# Point mutations in a minibinder against acyl-coenzyme A thioesterase 13

The target was acyl-coenzyme A thioesterase 13 from a flowering plant (Mesangiospermae).

Target sequence: MDDSKIQESRRSLEGKSKGTMGTAVETSSSEGLQILQAHQGFFRCHFVVPDHLLDQHGNWHAGAIATLIDIVGAAAVYSIAGHAQASVDFTVSFFSTAKFQEEIEIEAKVVGGQGNLIAFVVEIIRKSSGELIAIGKQWTTTKPQARSSRL

The site combined a target strand, S87 to F94, with a helical surface that included V25, A62, G63, A64, A66 and D70. Target loop residues, among them D55, H57, H61 and S96, bordered it.

Starting binder, 76 residues: MRKMEIDGFSVEVDEDGVVTIVKENEDYRVELTHFDVKDEELLGHEISLQGYGEINLYDVVKNVVDVLRKVVEALN

Here is the predicted structure of the unmutated complex.
Amino acid sequence: MDDSKIQESRRSLEGKSKGTMGTAVETSSSEGLQILQAHQGFFRCHFVVPDHLLDQHGNWHAGAIATLIDIVGAAAVYSIAGHAQASVDFTVSFFSTAKFQEEIEIEAKVVGGQGNLIAFVVEIIRKSSGELIAIGKQWTTTKPQARSSRL
Amino acid sequence: MRKMEIDGFSVEVDEDGVVTIVKENEDYRVELTHFDVKDEELLGHEISLQGYGEINLYDVVKNVVDVLRKVVEALN
């Protein structure tokens, strides 16, 4: 039972990366994403920064980083909830930049729950040094919503 | 304190060089805080976002960071 939610979440994330699910922006921001580990409330992924996601200064664009945080964090939540959840808020802090072809490790964890709410944290890490590039946090809710489930 | 509007965002730079950029509409509220306007590498900023409707997260984050870059360039 827990394994089926994990496998469904894994397929959903892979679908977003491959363009068979989700939006074009989600696919563009996650193309080539590899899931290294997945278990209940936890995903660890590998990503290589492509040239189409660079800003005018050659840095991995903050919008792409935020999008990747959102979808990998959502996968961690999905592996517990068994379905997609609506976003309540989103916070991201940026500590460093990354360049074309840098290898990135992404680690998403569910860190709490209160009633219908599930919270995740995602760390974006430069693989070569272990340096933190960004950290994101989000509260999500299980209730049906009239508005978008993801920021 | 300096106050300005750029691309529909409200921008404030206080006496210590802390930049605050805010936009709120019916779909979302985004706030960026950058702790030192003199930091031209644009590191160490935080973004918080609350969604009320459909949001393109990529564009919202991109646009507020683009405004930050404009502020830093204009004031240095």

Binder strand 5 paired with the target strand through backbone hydrogen bonds from H45, I47 and L49. Binder helix 1 laid L57, Y58, V61 and V65 against the helical surface, and its R69 formed a salt bridge with target D55.

All structures and outcomes were computed, with designs judged by interface scores and not by experiment. Each mutation was made in the best design so far, called the template.

## 1. E46D

E46D was level with the template by the score and was not retained. Binder E46, in strand 5, had both hydrogen-bonded to target S93 and rested against it. The shorter aspartate kept the hydrogen bond but lost the packing, which suggested that the extra methylene of glutamate contributed little.

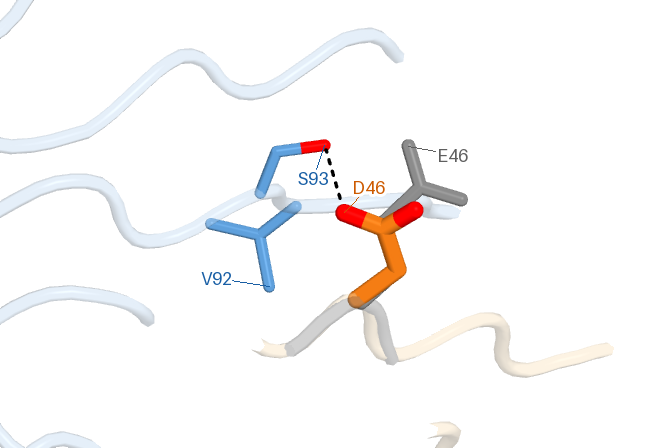
Binder E46D beside target V92 and S93, with the old side chain in gray, the new one in orange and target residues in blue. Throughout, dashed lines are the polar contacts of just the one model drawn; the text follows the consensus of the predictions, so the two can differ.

## 2. I47P

I47P was far inferior by the score and was discarded. In strand 5, binder I47 had made a backbone hydrogen bond with target V92 and packed against target F94. The proline design could not be placed reliably on the target. Proline lacks an amide hydrogen and restricts the backbone, so it probably disrupted the strand pairing.

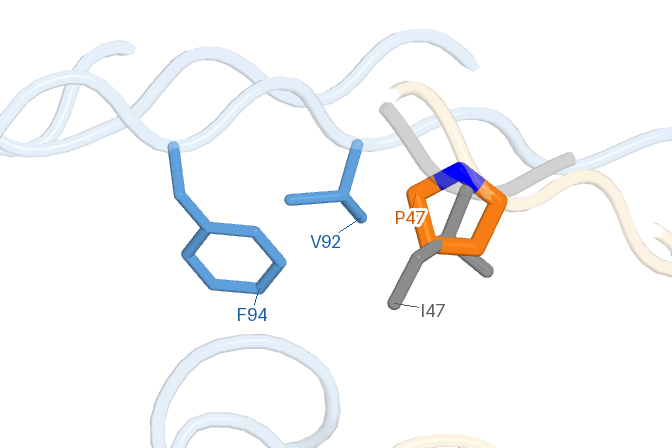
Binder I47P with target V92 and F94.

## 3. V61L

By the score, V61L was inferior, and the template stood. Binder V61, in helix 1, had fitted against target A62, G63 and A66. Leucine retained only A66, while binder L57 lost its own contact with that residue. These small target residues likely let the helix approach closely, leaving too little room for a longer side chain.

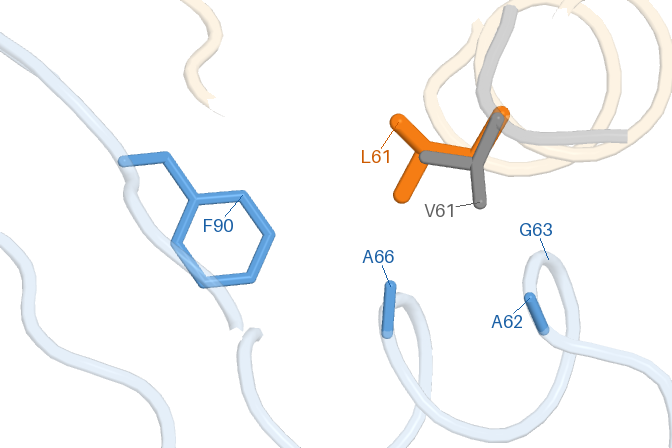
Binder V61L with target A62, G63, A66 and F90.

## 4. H45Y

H45Y was far superior by the score and became the template. Like histidine, tyrosine at this strand 5 position formed a backbone hydrogen bond with target F94 and packed against it. The neighboring binder G44 lost its backbone bond to F94, so the contacts alone did not explain the gain. The larger aromatic ring may have covered the hydrophobic phenylalanine more fully.

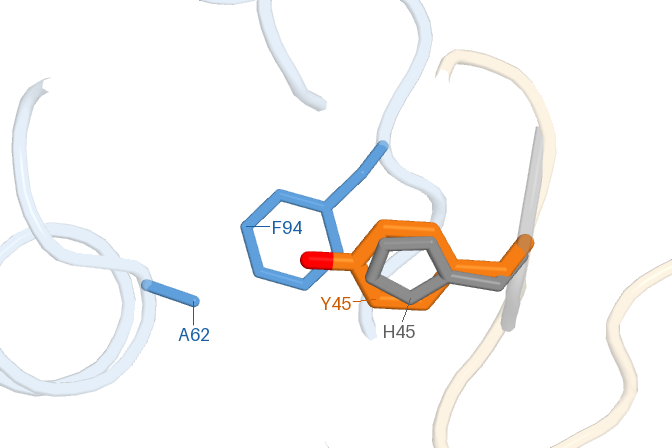
Binder H45Y next to target A62 and F94.

## 5. V61L

V61L, now made in the H45Y template, was again inferior by the score and was dropped. As before, leucine touched target A66 but gave up the contacts of valine with target A62 and G63. The repeat pointed to a local problem of fit on helix 1 that the mutation in the strand did not relieve.

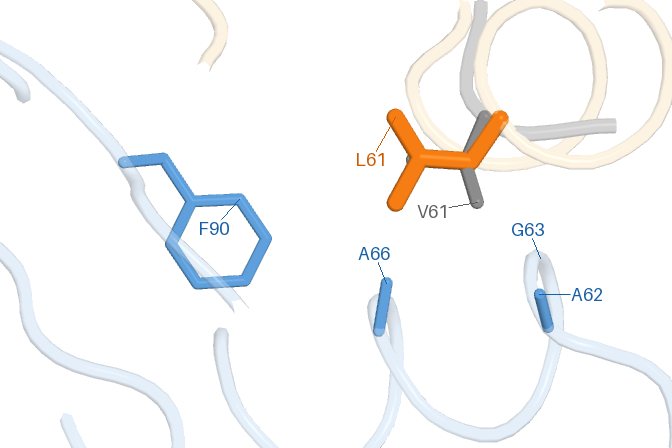
Binder V61L alongside target A62, G63, A66 and F90.

## 6. L49D

The L49D design was far inferior by the score and was not kept. Binder L49, in strand 5, had shared a backbone hydrogen bond with target F90, whereas the mutant gave no dependable model of the complex. Aspartate could in principle make the same bond, but it favors strands poorly, and its charge would probably be costly to bury beside a phenylalanine.

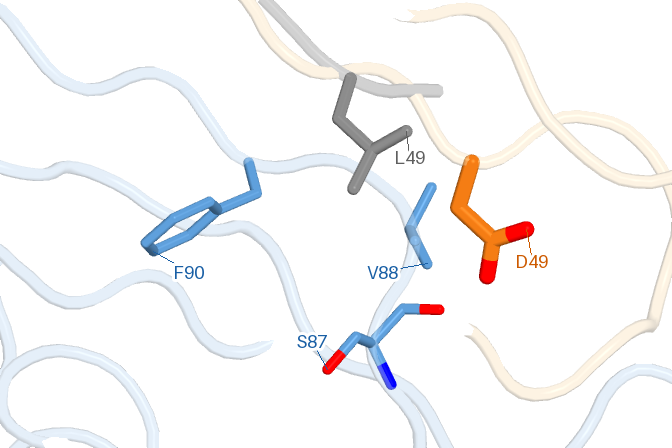
Binder L49D laid onto the earlier design's pose, with target S87, V88 and F90.

## 7. D27S

D27S left the score essentially unchanged, and the template remained. Binder D27 lay in a loop and only grazed target R150, and serine made no lasting contact with the target. Any attraction between the aspartate and that arginine therefore appeared to matter little.

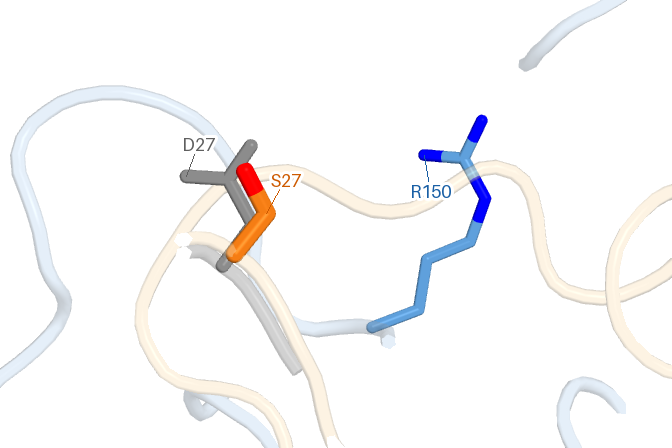
Binder D27S with target R150.

## 8. L57R

L57R proved inferior by the score and was set aside. From helix 1, binder L57 had packed against target A66, D70 and F90. Arginine kept the F90 contact and formed a salt bridge with target D70 and a hydrogen bond to target S87, but it lost A66. The new polar bonds apparently did not repay the loss of hydrophobic packing and the cost of removing water from a charged group.

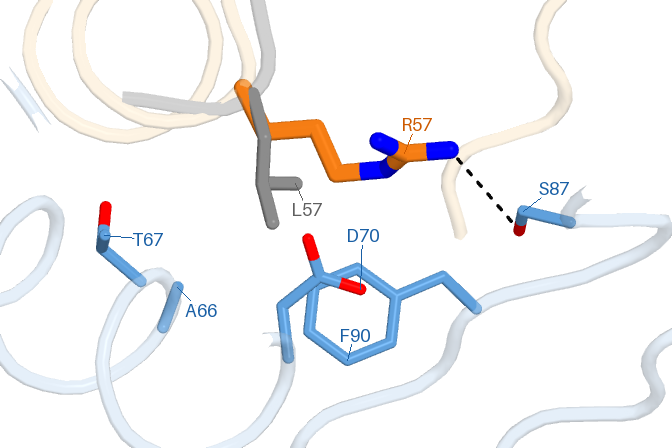
Binder L57R among target A66, T67, D70, S87 and F90.

## 9. Y52Q

Y52Q was comparable to the template by the score and was not carried forward. Binder Y52, in the loop after strand 5, had brushed R147, S148 and R150 near the target's C terminus. Glutamine made similarly faint contact with target R147 and S149, so the aromatic ring seemed dispensable.

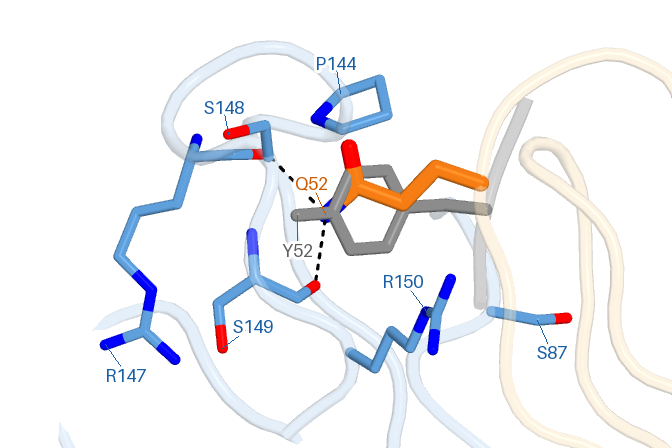
Binder Y52Q with target residues including R147, S148, S149 and R150.

## 10. D27Y

D27Y was neither superior nor inferior by the score, so aspartate stayed. The marginal contact of this binder loop residue with target R150 disappeared, and tyrosine found no stable partner despite its reach. Together with D27S, this suggested that the position lay outside the working interface.

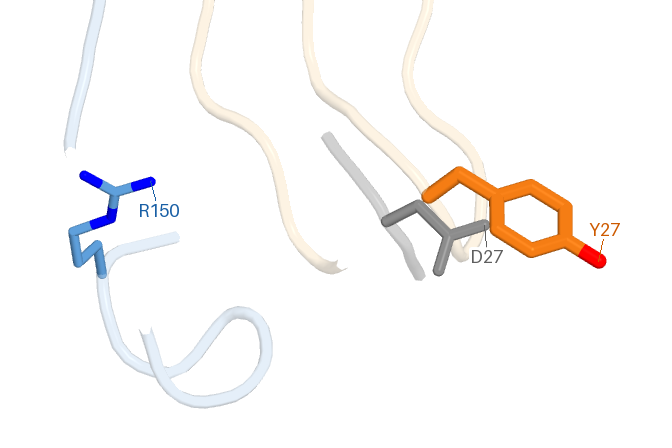
Binder D27Y with target R150.

## 11. Y45L

Y45L was far inferior by the score, and the template kept its tyrosine. Leucine preserved both the backbone hydrogen bond from strand 5 to target F94 and the packing against it, so no lost contact accounted for the drop. Since tyrosine had also surpassed histidine, a large, flat ring may have mattered more than hydrophobicity or aromaticity alone.

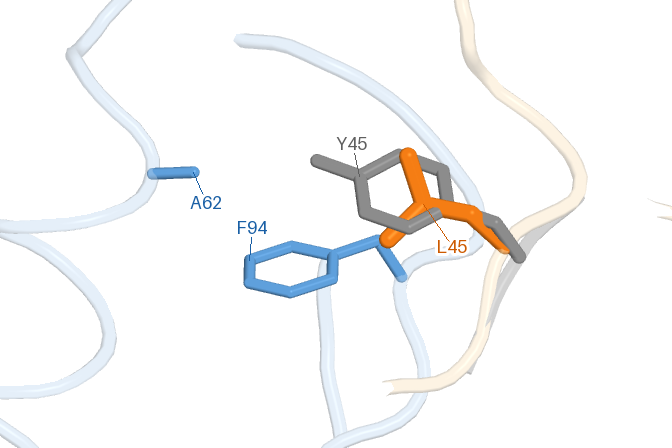
Binder Y45L next to target A62 and F94.

## 12. L43V

L43V scored on a par with the template and was not adopted. Binder L43, in the loop before strand 5, had rested on target S96. Valine touched both F95 and S96 of the target, while binder I47 lost its packing against target F94. The gain and the loss may have offset each other.

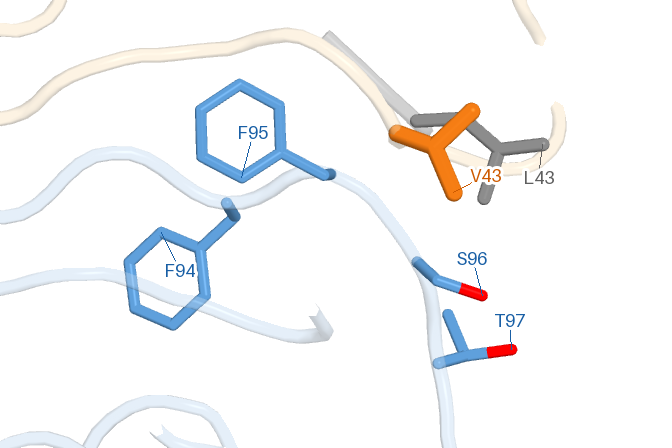
Binder L43V with target F94, F95, S96 and T97.

## 13. Y58F

Y58F was superior by the score, making H45Y/Y58F the template. At this helix 1 position, both rings lay against target V25, H61, G63 and A64, so the contacts did not reveal the cause. The side chains differ only by a hydroxyl, and removing it plausibly spared a polar group from burial on a largely nonpolar patch.

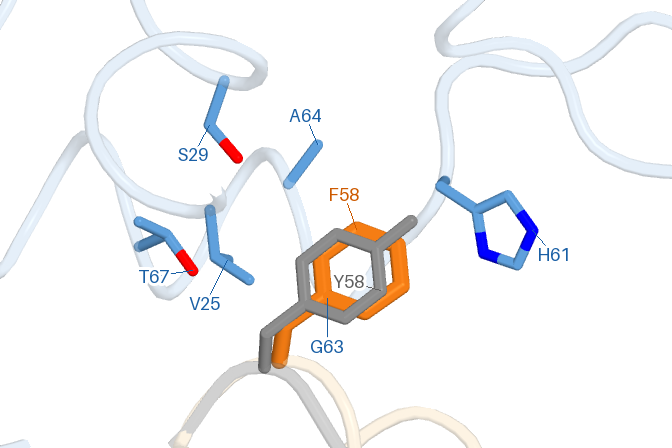
Binder Y58F with target residues including V25, H61, G63 and A64.

## 14. L75A

L75A made no appreciable difference to the score and was not retained. The position lay in helix 1, near the binder's C terminus, where neither leucine nor alanine held a persistent contact with the target. Shortening the side chain thus seemed to take nothing from the interface.

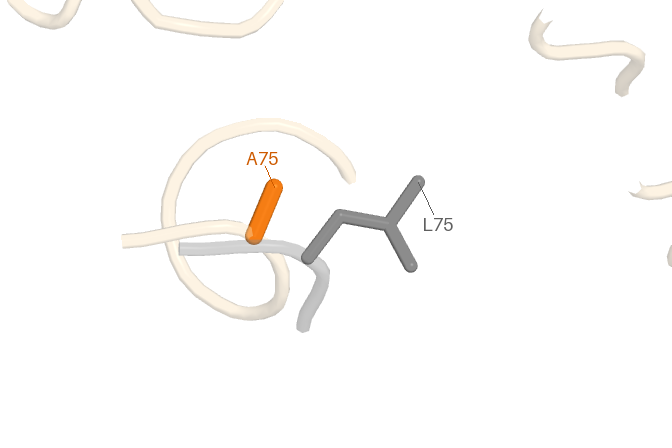
Binder L75A, with no target residue near enough to be drawn.

## 15. G53I

By the score, G53I was equivalent to the template, which stayed in place. Binder G53, in a loop, had lightly touched target R147, and isoleucine only skimmed target S87. The loop evidently had room for a branched side chain but appeared to offer it little to pack against.

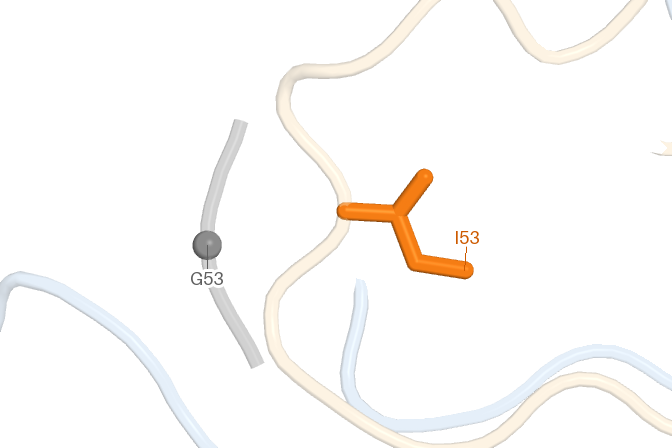
Binder G53I, with the old binder laid onto the new pose and no target residue near enough to be drawn.

## 16. Y52W

Y52W roughly matched the template by the score and was not kept. In this template, the binder loop residue Y52 leaned on target R147, and tryptophan reached target R150 as well. Aromatic rings can stack with arginine, but the similar results for tyrosine, glutamine and tryptophan implied that contacts with this possibly mobile target tail counted for little.

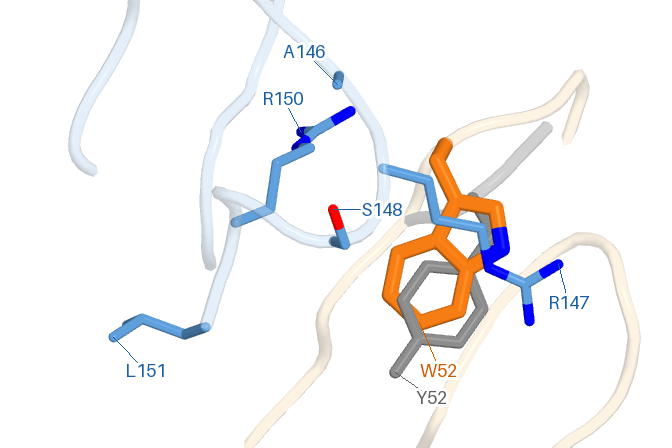
Binder Y52W with target A146, R147, S148, R150 and L151.

## 17. G51P

G51P was superior by the score and joined H45Y/Y58F in the template. At the end of strand 5, binder G51 had scarcely reached target V88. Proline packed against target S87 and V88, and binder L49 gained packing against target F90. The ring probably filled space left by glycine and stiffened the strand's end. Unlike I47, G51 had no backbone hydrogen bond with the target for proline to disturb.

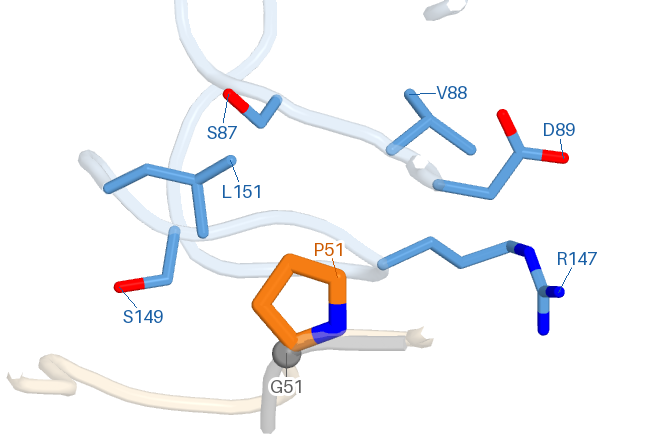
Binder G51P with target residues including S87, V88 and D89.

## 18. L49I

L49I was about equal to the template by the score, and leucine was retained. Both residues made the backbone hydrogen bond from strand 5 to target F90 and packed against that residue. Set beside L49D, this suggested that the position needed a hydrophobic side chain suited to a strand, with the exact branching less important.

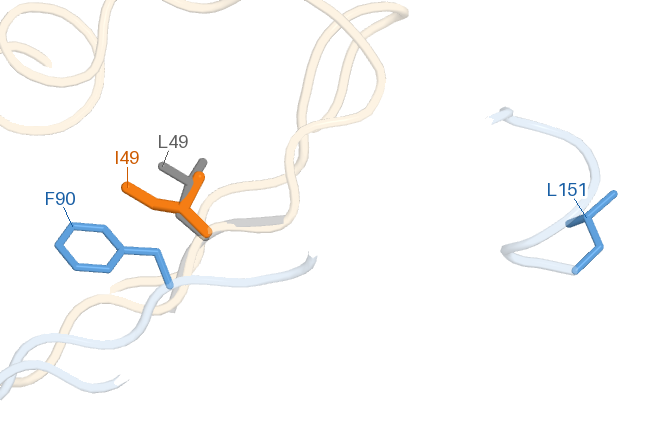
Binder L49I with target F90 and L151.

## Final design and preferences of the target

The best design was H45Y/G51P/Y58F. It was far superior to the starting binder by the score, and its interface was predicted with confidence.

Final sequence: MRKMEIDGFSVEVDEDGVVTIVKENEDYRVELTHFDVKDEELLGYEISLQPYGEINLFDVVKNVVDVLRKVVEALN

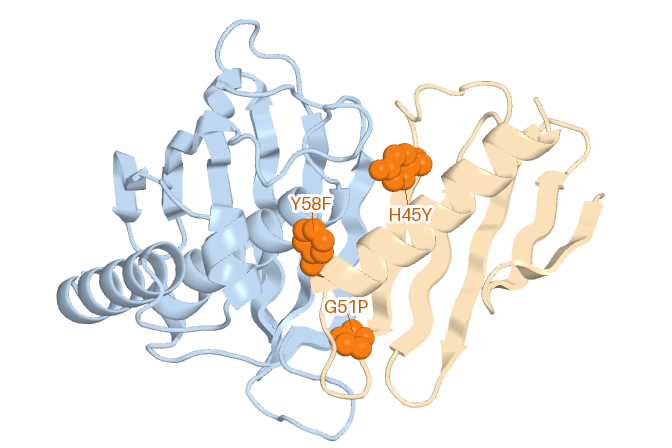
The whole final complex, with the target in pale blue, the binder in pale orange and the side chains that differ from the start as orange spheres.

The predictions favored a binder strand whose positions 45, 47 and 49 paired with the backbone of target F94, V92 and F90, respectively. Tyrosine was strongly preferred to histidine or leucine at binder position 45, and either leucine or isoleucine served at 49. Proline was favored at 51, just beyond the paired stretch. Within that stretch, proline at 47 and aspartate at 49 were the residues to avoid.

On the binder helix, the predictions favored nonpolar side chains sized to a target surface rich in alanine and glycine: leucine over arginine at 57, phenylalanine over tyrosine at 58, and valine over the longer leucine at 61. Binder K62 against target H61 and the salt bridge from binder R69 to target D55 persisted in the final model, although neither position was varied. The mutations tried at binder positions 27, 43, 46, 52, 53 and 75 had little effect. Predicted binding appeared to rest mainly on intact strand pairing and closely fitted hydrophobic packing beside it.